Nanobody design against a bacterial SnoaL-like domain-containing protein

A methionine on one of the target's helices sits amid the site studied here, with greasy side chains nearby and charged ones toward the edges. The target is a bacterial SnoaL-like domain-containing protein, and the binder is a nanobody. Nothing is measured in a laboratory: every structure and outcome is computed.

Target sequence: MKKYLITLLIINFFSLGCENQKNITDDQVINIVREFFDAFDVNNKDRDKNLSKIVTDDFIICELGKFYKLDEFLDLVDPMLSSMISTSWNLTDHVVTIDNGIAHSFHNNSGVFTNVDENGVKTNTHMKWLESALVVNEQGSLKLKYYQSENISSKVDTIQ

Starting nanobody: QVQLVESGGGSVQAGGSLRLSCAASGNTYRILAFGWFRQAPGKEREGVAALDIFTGLTYYADSVKGRFTVSLDNAKNTVYLQMNSLKPEDTALYYCAATVKFLPGRLGGPGNYDYWGQGTQVTVSA

Co-folded model of the target and the binder:
Amino acid sequence: MKKYLITLLIINFFSLGCENQKNITDDQVINIVREFFDAFDVNNKDRDKNLSKIVTDDFIICELGKFYKLDEFLDLVDPMLSSMISTSWNLTDHVVTIDNGIAHSFHNNSGVFTNVDENGVKTNTHMKWLESALVVNEQGSLKLKYYQSENISSKVDTIQ
Amino acid sequence: QVQLVESGGGSVQAGGSLRLSCAASGNTYRILAFGWFRQAPGKEREGVAALDIFTGLTYYADSVKGRFTVSLDNAKNTVYLQMNSLKPEDTALYYCAATVKFLPGRLGGPGNYDYWGQGTQVTVSA
């Protein structure tokens, strides 16, 4: 009876330890990346609260040939987002690699944004990117540490 | 607050080339587009070439298409205008402009630009 209790405790301890080291899944990584873009939806009123839960304090995004801290990136995109009446991102073809509490992923991203100018003329901007993300586990929470985007095509259409 | 300083103007014979530069300083990470504009004596200021930083899309006036190229070194906050096959009609004061607005399909309008340089003269002799 005492030998079985010790064996049971050892098995449970090793199982918990192994599970903690392999707690990251592909779906969790894909979801964190999706949540990042969902935060920037033009209809989202909780962006800063959402982002604070999913990025590290030292988060960097590389886009447009520059490295941005989160606050610098928000200053760049805020004027752009405020002029939009619709935002949409479609992320596809995710490839995830997980090793010992760290994950890297890359994917395609297609965006469609609608603006209205002062004369009531609507335009759609279509963009495609190749993107990658570095995800880390901070004390049980998955967070983006680094994000990189490369624009590969852009097109503008006038609509009614 | 953004400051723009043009350089590279001068005199050249028809058929020649010039490269204009515009160095941006100050709060430059907020810039979403650069434009080159020109004003000849007795004429209105007109859009020549422009570049949207976010989309990479460009604008060129019909009179300069195939001869002028706008480009950006975003790491140096410097926009360029390469002017080839210059004509006497290209003689003008050339201005660099920048905006913090997103201007899809409207890069050529001077009224959309918030920051302006003092201009650099380009003179093309026959």

Numbering is sequential along each chain, with no antibody scheme applied. Each round mutates the best nanobody so far, called the reference, and is compared with it.

1. How is the predicted favourability of binding affected by tyrosine 29 to methionine with asparagine 112 to glycine? Result: It goes down, so the starting design remains the reference. In CDR1, Tyr29 lies against the target's Glu72 and Asp75, whereas methionine meets target Tyr68. In CDR3, glycine gives up a faint contact with target Glu118. A nonpolar residue may suit the acidic patch poorly, but either mutation could be responsible.

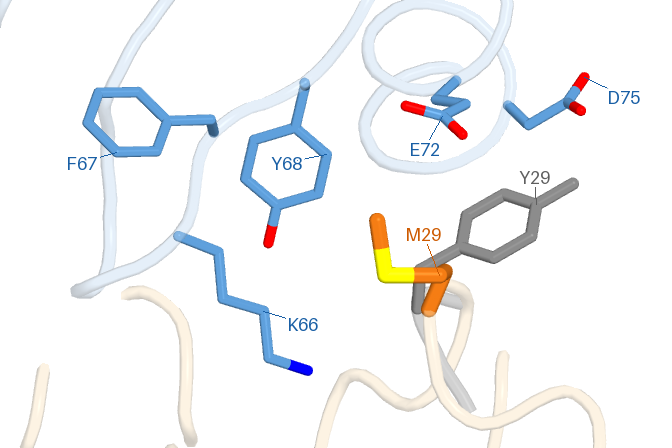
Tyrosine 29 to methionine near target Tyr68, Glu72 and Asp75, with the old side chain gray, the new one orange and target residues blue. Each close-up shows one of several predicted models, with close polar atoms joined by dashes; some don't hold up in repeat predictions, and the text doesn't count them.

2. Which direction does predicted affinity move with phenylalanine 102 to threonine? Result: Downward, and the mutation is dropped. The CDR3 ring rests on the target's Met80, Met84 and Asn115, while threonine makes no lasting contact. A small polar side chain probably leaves this largely greasy surface uncovered.

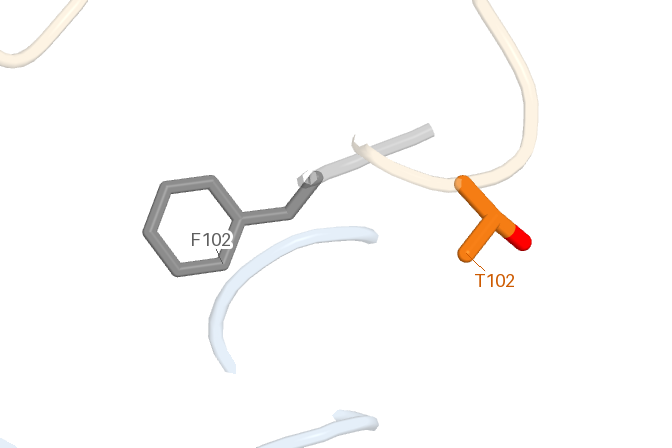
Phenylalanine 102 to threonine, with the old binder laid onto the new pose and no target residue close enough to draw.

3. Is tyrosine 29 to arginine with phenylalanine 102 to tryptophan a neutral change for binding? Result: No, it is predicted to be beneficial, and both mutations enter the reference. Arg29 forms a salt bridge with the target's Glu72, hydrogen-bonds to its Phe67 backbone and leans on its Tyr68, though near the like-charged Lys66. Trp102 keeps the old ring's partners and adds target Phe113 and Thr125. Charge pairing and broader burial are both plausible causes.

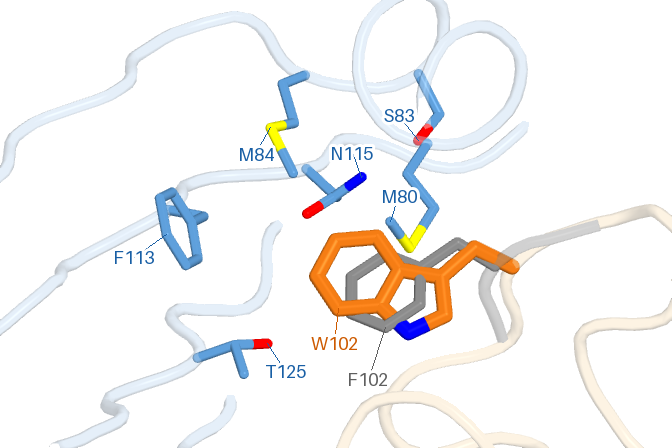
Phenylalanine 102 to tryptophan among target Met80, Met84, Phe113, Asn115 and Thr125.

4. Would the glycine 56 to arginine variant bind better or worse than the reference? Result: Neither; it is predicted to bind about the same and is set aside. This CDR2 glycine has no steady partner, and arginine only grazes the target's Asn151, apparently too lightly to matter.

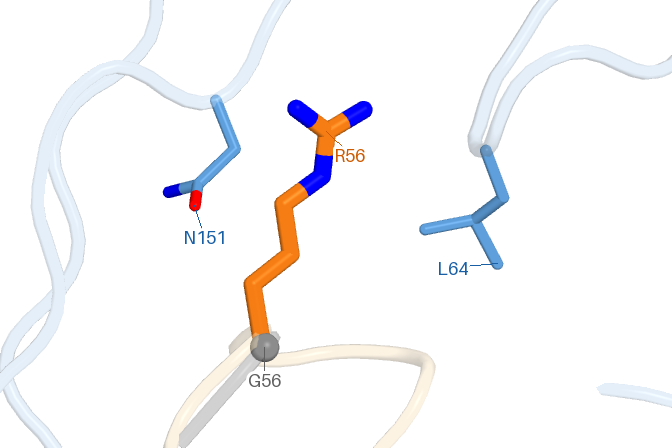
Glycine 56 to arginine near target Leu64 and Asn151.

5. How does the computed favourability of binding respond to arginine 29 to asparagine? Result: It is essentially unaffected, and Arg29 stays. Asparagine gives up the salt bridge and backbone hydrogen bond, merely brushing the target's Lys66, Glu72 and Leu76. Relief from repulsion by Lys66 may offset that loss. This hints that Trp102 matters more in round 3, without proving it.

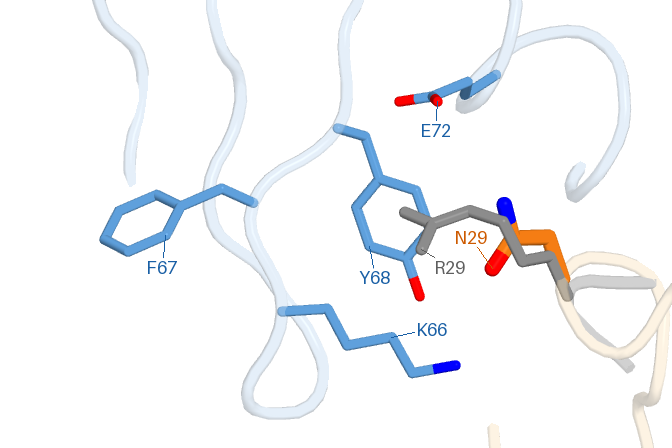
Arginine 29 to asparagine beside target Lys66, Phe67, Tyr68 and Glu72.

6. Which way does predicted affinity move with phenylalanine 54 to asparagine and leucine 57 to glutamine? Result: Sharply downward, and neither is kept. In the reference's CDR2, Phe54 covers the target's Met80 and Met127, and Leu57 lies along its Ser154, Lys155 and Val156. The variant cannot be placed reliably, so its contacts are unknown. Swapping both greasy side chains for amides probably removes too much hydrophobic contact.

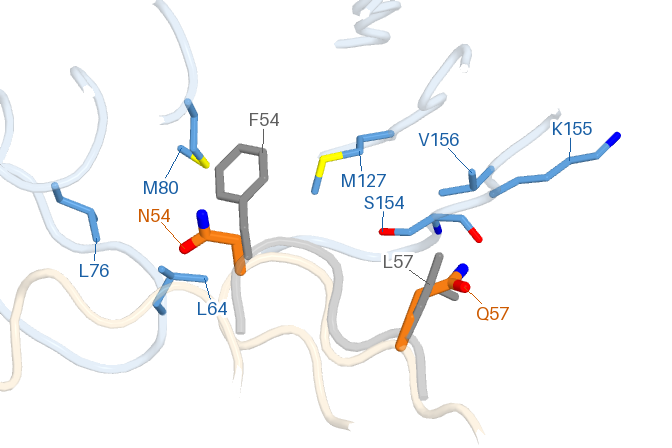
Phenylalanine 54 to asparagine and leucine 57 to glutamine, laid onto the earlier design's pose near target Met80, Met127 and Ser154 to Val156.

7. Is threonine 55 to serine with proline 104 to threonine neutral for binding? Result: Yes, it is predicted to be neutral, and the reference stands. Ser55 preserves both the contact with target Met127 and the backbone hydrogen bond to target Ser154, which needs no particular side chain. Thr104 exchanges proline's contacts with target Asn115 and Val156 for a hydrogen bond to target Thr123, seemingly an even trade.

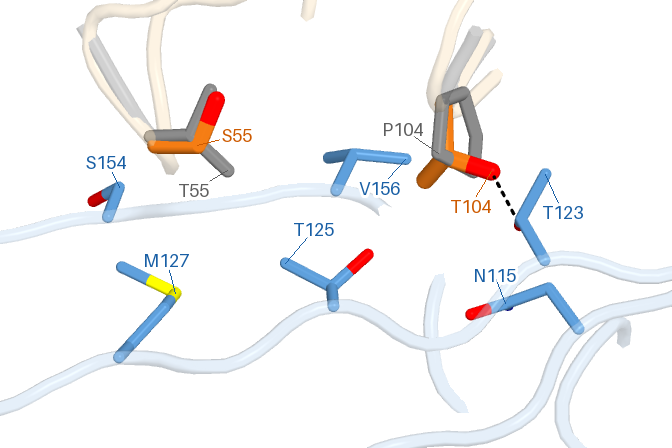
Threonine 55 to serine and proline 104 to threonine near target Asn115, Thr123, Met127, Ser154 and Val156.

8. Would phenylalanine 54 to leucine with leucine 57 to histidine bind better or worse than the reference? Result: Far worse, by prediction, so both are discarded. Leu54 retains the target's Met80 but misses its Met127, and His57 keeps only target Val156. The binder's Leu32 also loses target Met80. Thinner coverage of the hydrophobic centre is a likely cause, though the blame cannot be divided.

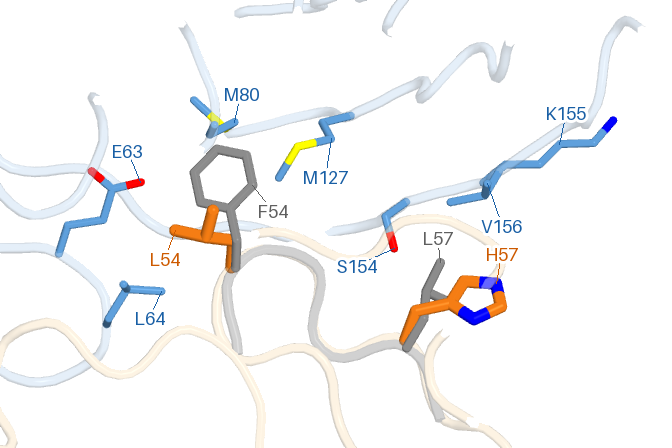
Phenylalanine 54 to leucine and leucine 57 to histidine near target Met80, Met127 and Ser154 to Val156.

9. How is the modelled favourability of binding affected by isoleucine 53 to leucine? Result: It goes up, and Leu53 joins the reference. Both CDR2 side chains only skim the target's Leu64, so local contacts do not explain the gain. Elsewhere, the binder's Arg29 adds a backbone hydrogen bond to target Tyr68, and its framework Asn74 bonds to target Lys66. The altered branching may let neighbouring loops settle differently.

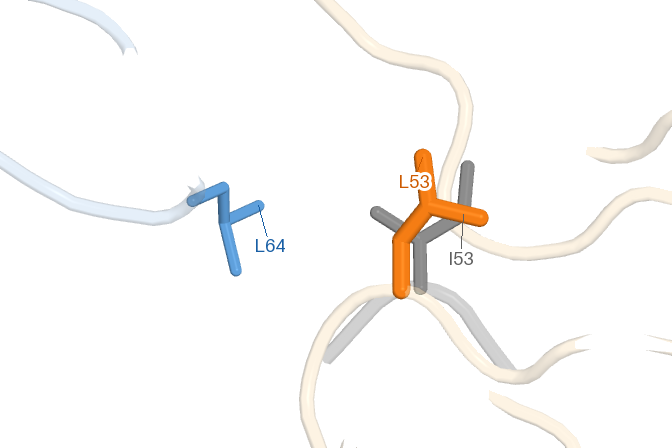
Isoleucine 53 to leucine beside target Leu64.

10. Which direction does predicted affinity take with leucine 32 to glutamine? Result: Steeply downward, and Leu32 stays. This CDR1 leucine nestles against the target's Leu76 and Met80, while glutamine finds no stable partner. The pose shifts, and the binder's Arg29 loses its hydrogen bonds to target Phe67 and Tyr68. Leu32 appears to be a hydrophobic anchor that positions its loop.

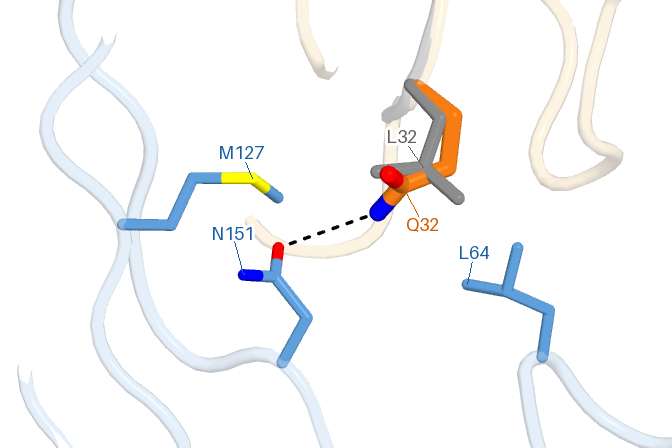
Leucine 32 to glutamine, with the old binder laid onto the new pose, near target Leu64, Met127 and Asn151.

11. Is isoleucine 31 to phenylalanine with glycine 56 to arginine a neutral change? Result: No, it is predicted to help binding, and both are carried forward. Neither old residue has a steady partner. Phe31 lightly touches the target's Leu64 and Leu76, while Arg56 hydrogen-bonds to the side chain and backbone of target Asn151. Since Arg56 changes little in round 4, the gain may come from Phe31, or from Arg56 fitting better alongside Phe31 or Leu53.

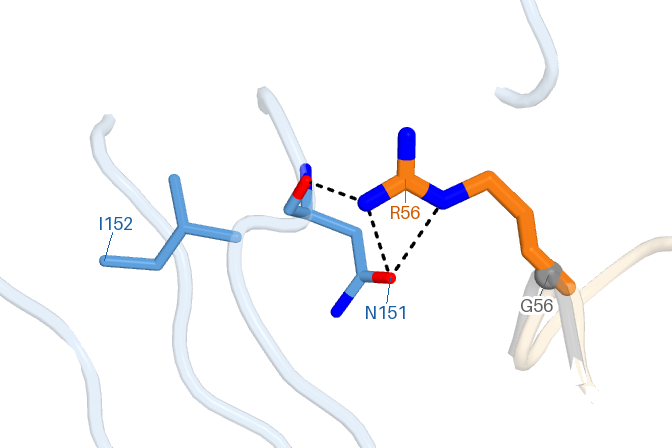
Glycine 56 to arginine beside target Asn151 and Ile152.

12. Would leucine 32 to phenylalanine with glycine 105 to tyrosine bind better or worse than the reference? Result: Much worse, as modelled, and neither is retained. Phe32 keeps the target's Leu76 and Met80 and adds its Pro79. In CDR3, Tyr105 meets target Asp117 and Thr123, where glycine just brushes Val156. However, the binder's Phe54 loses target Phe113, and its Asn74 loses hydrogen bonds to target Leu64 and Lys66. Added bulk may disturb the wider fit.

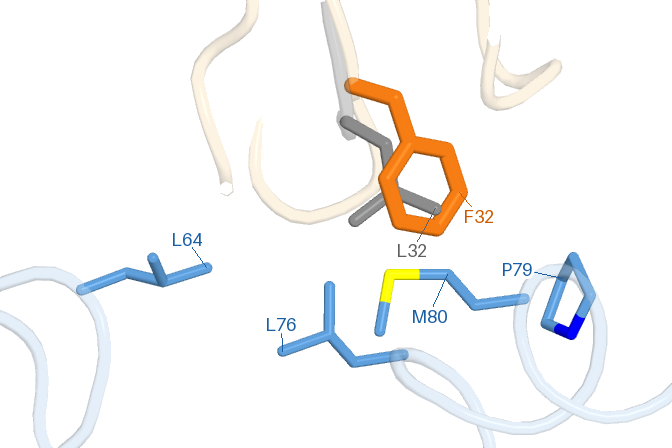
Leucine 32 to phenylalanine among target Leu64, Leu76, Pro79 and Met80.

13. What happens to the predicted favourability of binding with arginine 29 to leucine and arginine 30 to proline? Result: It goes down, leaving the reference unchanged. Leu29 trades arginine's salt bridge and hydrogen bonds for contact with target Asp75, and Pro30 meets target Leu76 in place of Asp75. The binder's Leu32 also loses Leu76, and its Trp102 loses target Phe113. Removing positive charge beside an acidic helix may hurt, as may proline's constraint on the loop.

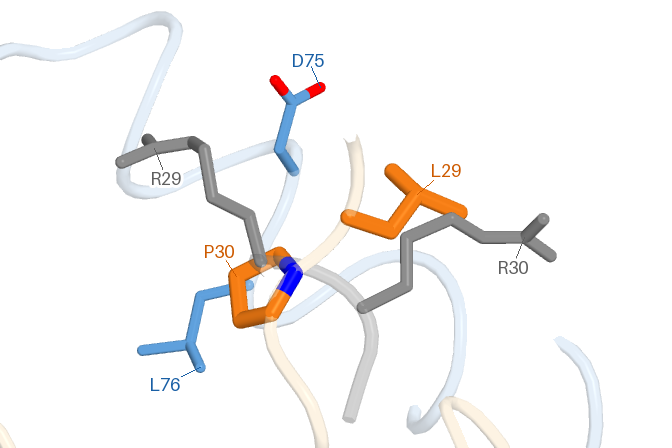
Arginine 29 to leucine and arginine 30 to proline, with the old binder laid onto the new pose, near target Asp75 and Leu76.

14. Which way does computed affinity move with leucine 57 to asparagine? Result: Downward, so Leu57 remains. Leucine lies against the target's Ser154 and Lys155, whereas asparagine offers a hydrogen bond to Ser154. That bond, which must compete with water, seems a poor substitute for nonpolar contact along the strand.

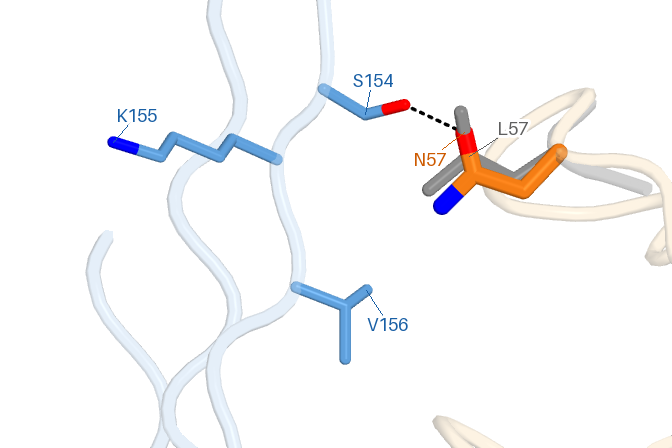
Leucine 57 to asparagine beside target Ser154, Lys155 and Val156.

15. Is arginine 30 to glutamine with arginine 56 to lysine neutral for binding? Result: No, it is predicted to be detrimental, and both arginines stay. Gln30 keeps the contact with target Asp75 and adds a hydrogen bond to the target's Glu72 backbone, but carries no charge. Lys56 keeps its charge yet loses the hydrogen bonds to target Asn151, perhaps because it lacks arginine's broad spread of donors. Either loss could account for the decline.

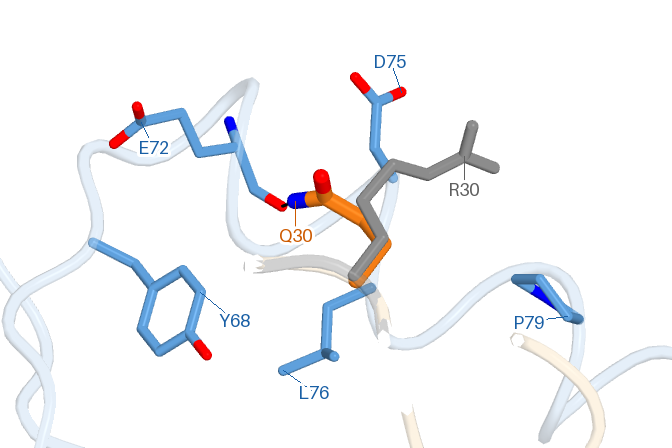
Arginine 30 to glutamine near target Glu72, Asp75 and Leu76.

16. Would leucine 32 to phenylalanine with leucine 57 to tyrosine bind better or worse than the reference? Result: Far worse, according to the prediction, and both are dropped. Phe32 touches the target's Pro79 and Met80 but loses its Leu76, while Tyr57 leaves target Lys155 and scarcely reaches Ser154. The binder's Phe54 again loses target Phe113. The echo of round 12 casts suspicion on Phe32, although it is never tested alone.

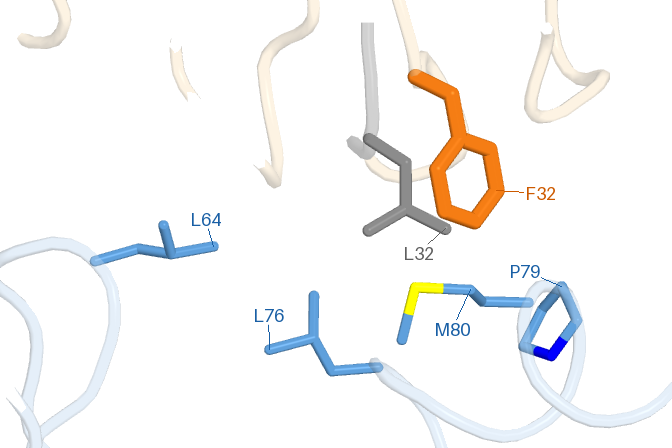
Leucine 32 to phenylalanine near target Leu64, Leu76, Pro79 and Met80.

The best design overall comes from round 11 and carries Arg29, Phe31, Leu53, Arg56 and Trp102. It is predicted to bind far better than the starting nanobody, with a confidently modelled interface.

Final nanobody: QVQLVESGGGSVQAGGSLRLSCAASGNTRRFLAFGWFRQAPGKEREGVAALDLFTRLTYYADSVKGRFTVSLDNAKNTVYLQMNSLKPEDTALYYCAATVKWLPGRLGGPGNYDYWGQGTQVTVSA

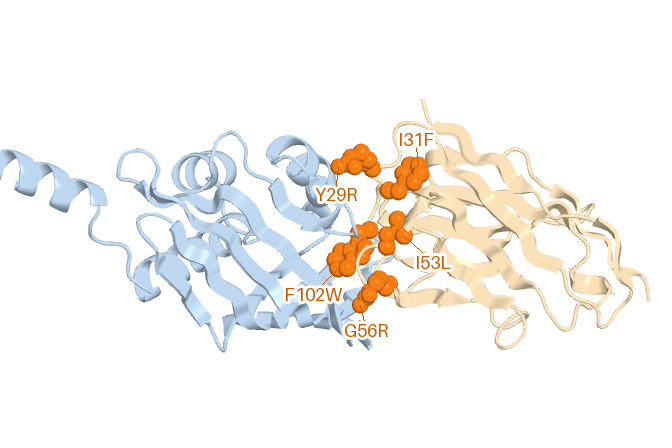
The whole final complex, with the target pale blue, the binder pale orange and the side chains that differ from the start as orange spheres.

The predictions favor a binder that surrounds the target's Met80 with well-fitted hydrophobic side chains: leucine at 32, phenylalanine at 54 and a large aromatic at 102, where the best design has tryptophan. They also favor leucine at 57, along the target's Ser154 and Lys155, and leucine over isoleucine at 53.

Around that centre, the favored design places arginines 29 and 30 toward the target's Glu72 and Asp75, although asparagine serves about as well at 29. It also pairs Phe31 with an Arg56 that hydrogen-bonds to target Asn151.

The predictions argue against polar replacements at binder positions 32, 57 and 102. Less firmly, since these come only in paired mutations, they discourage replacing Phe54, enlarging Leu32 or putting a greasy aliphatic side chain at 29.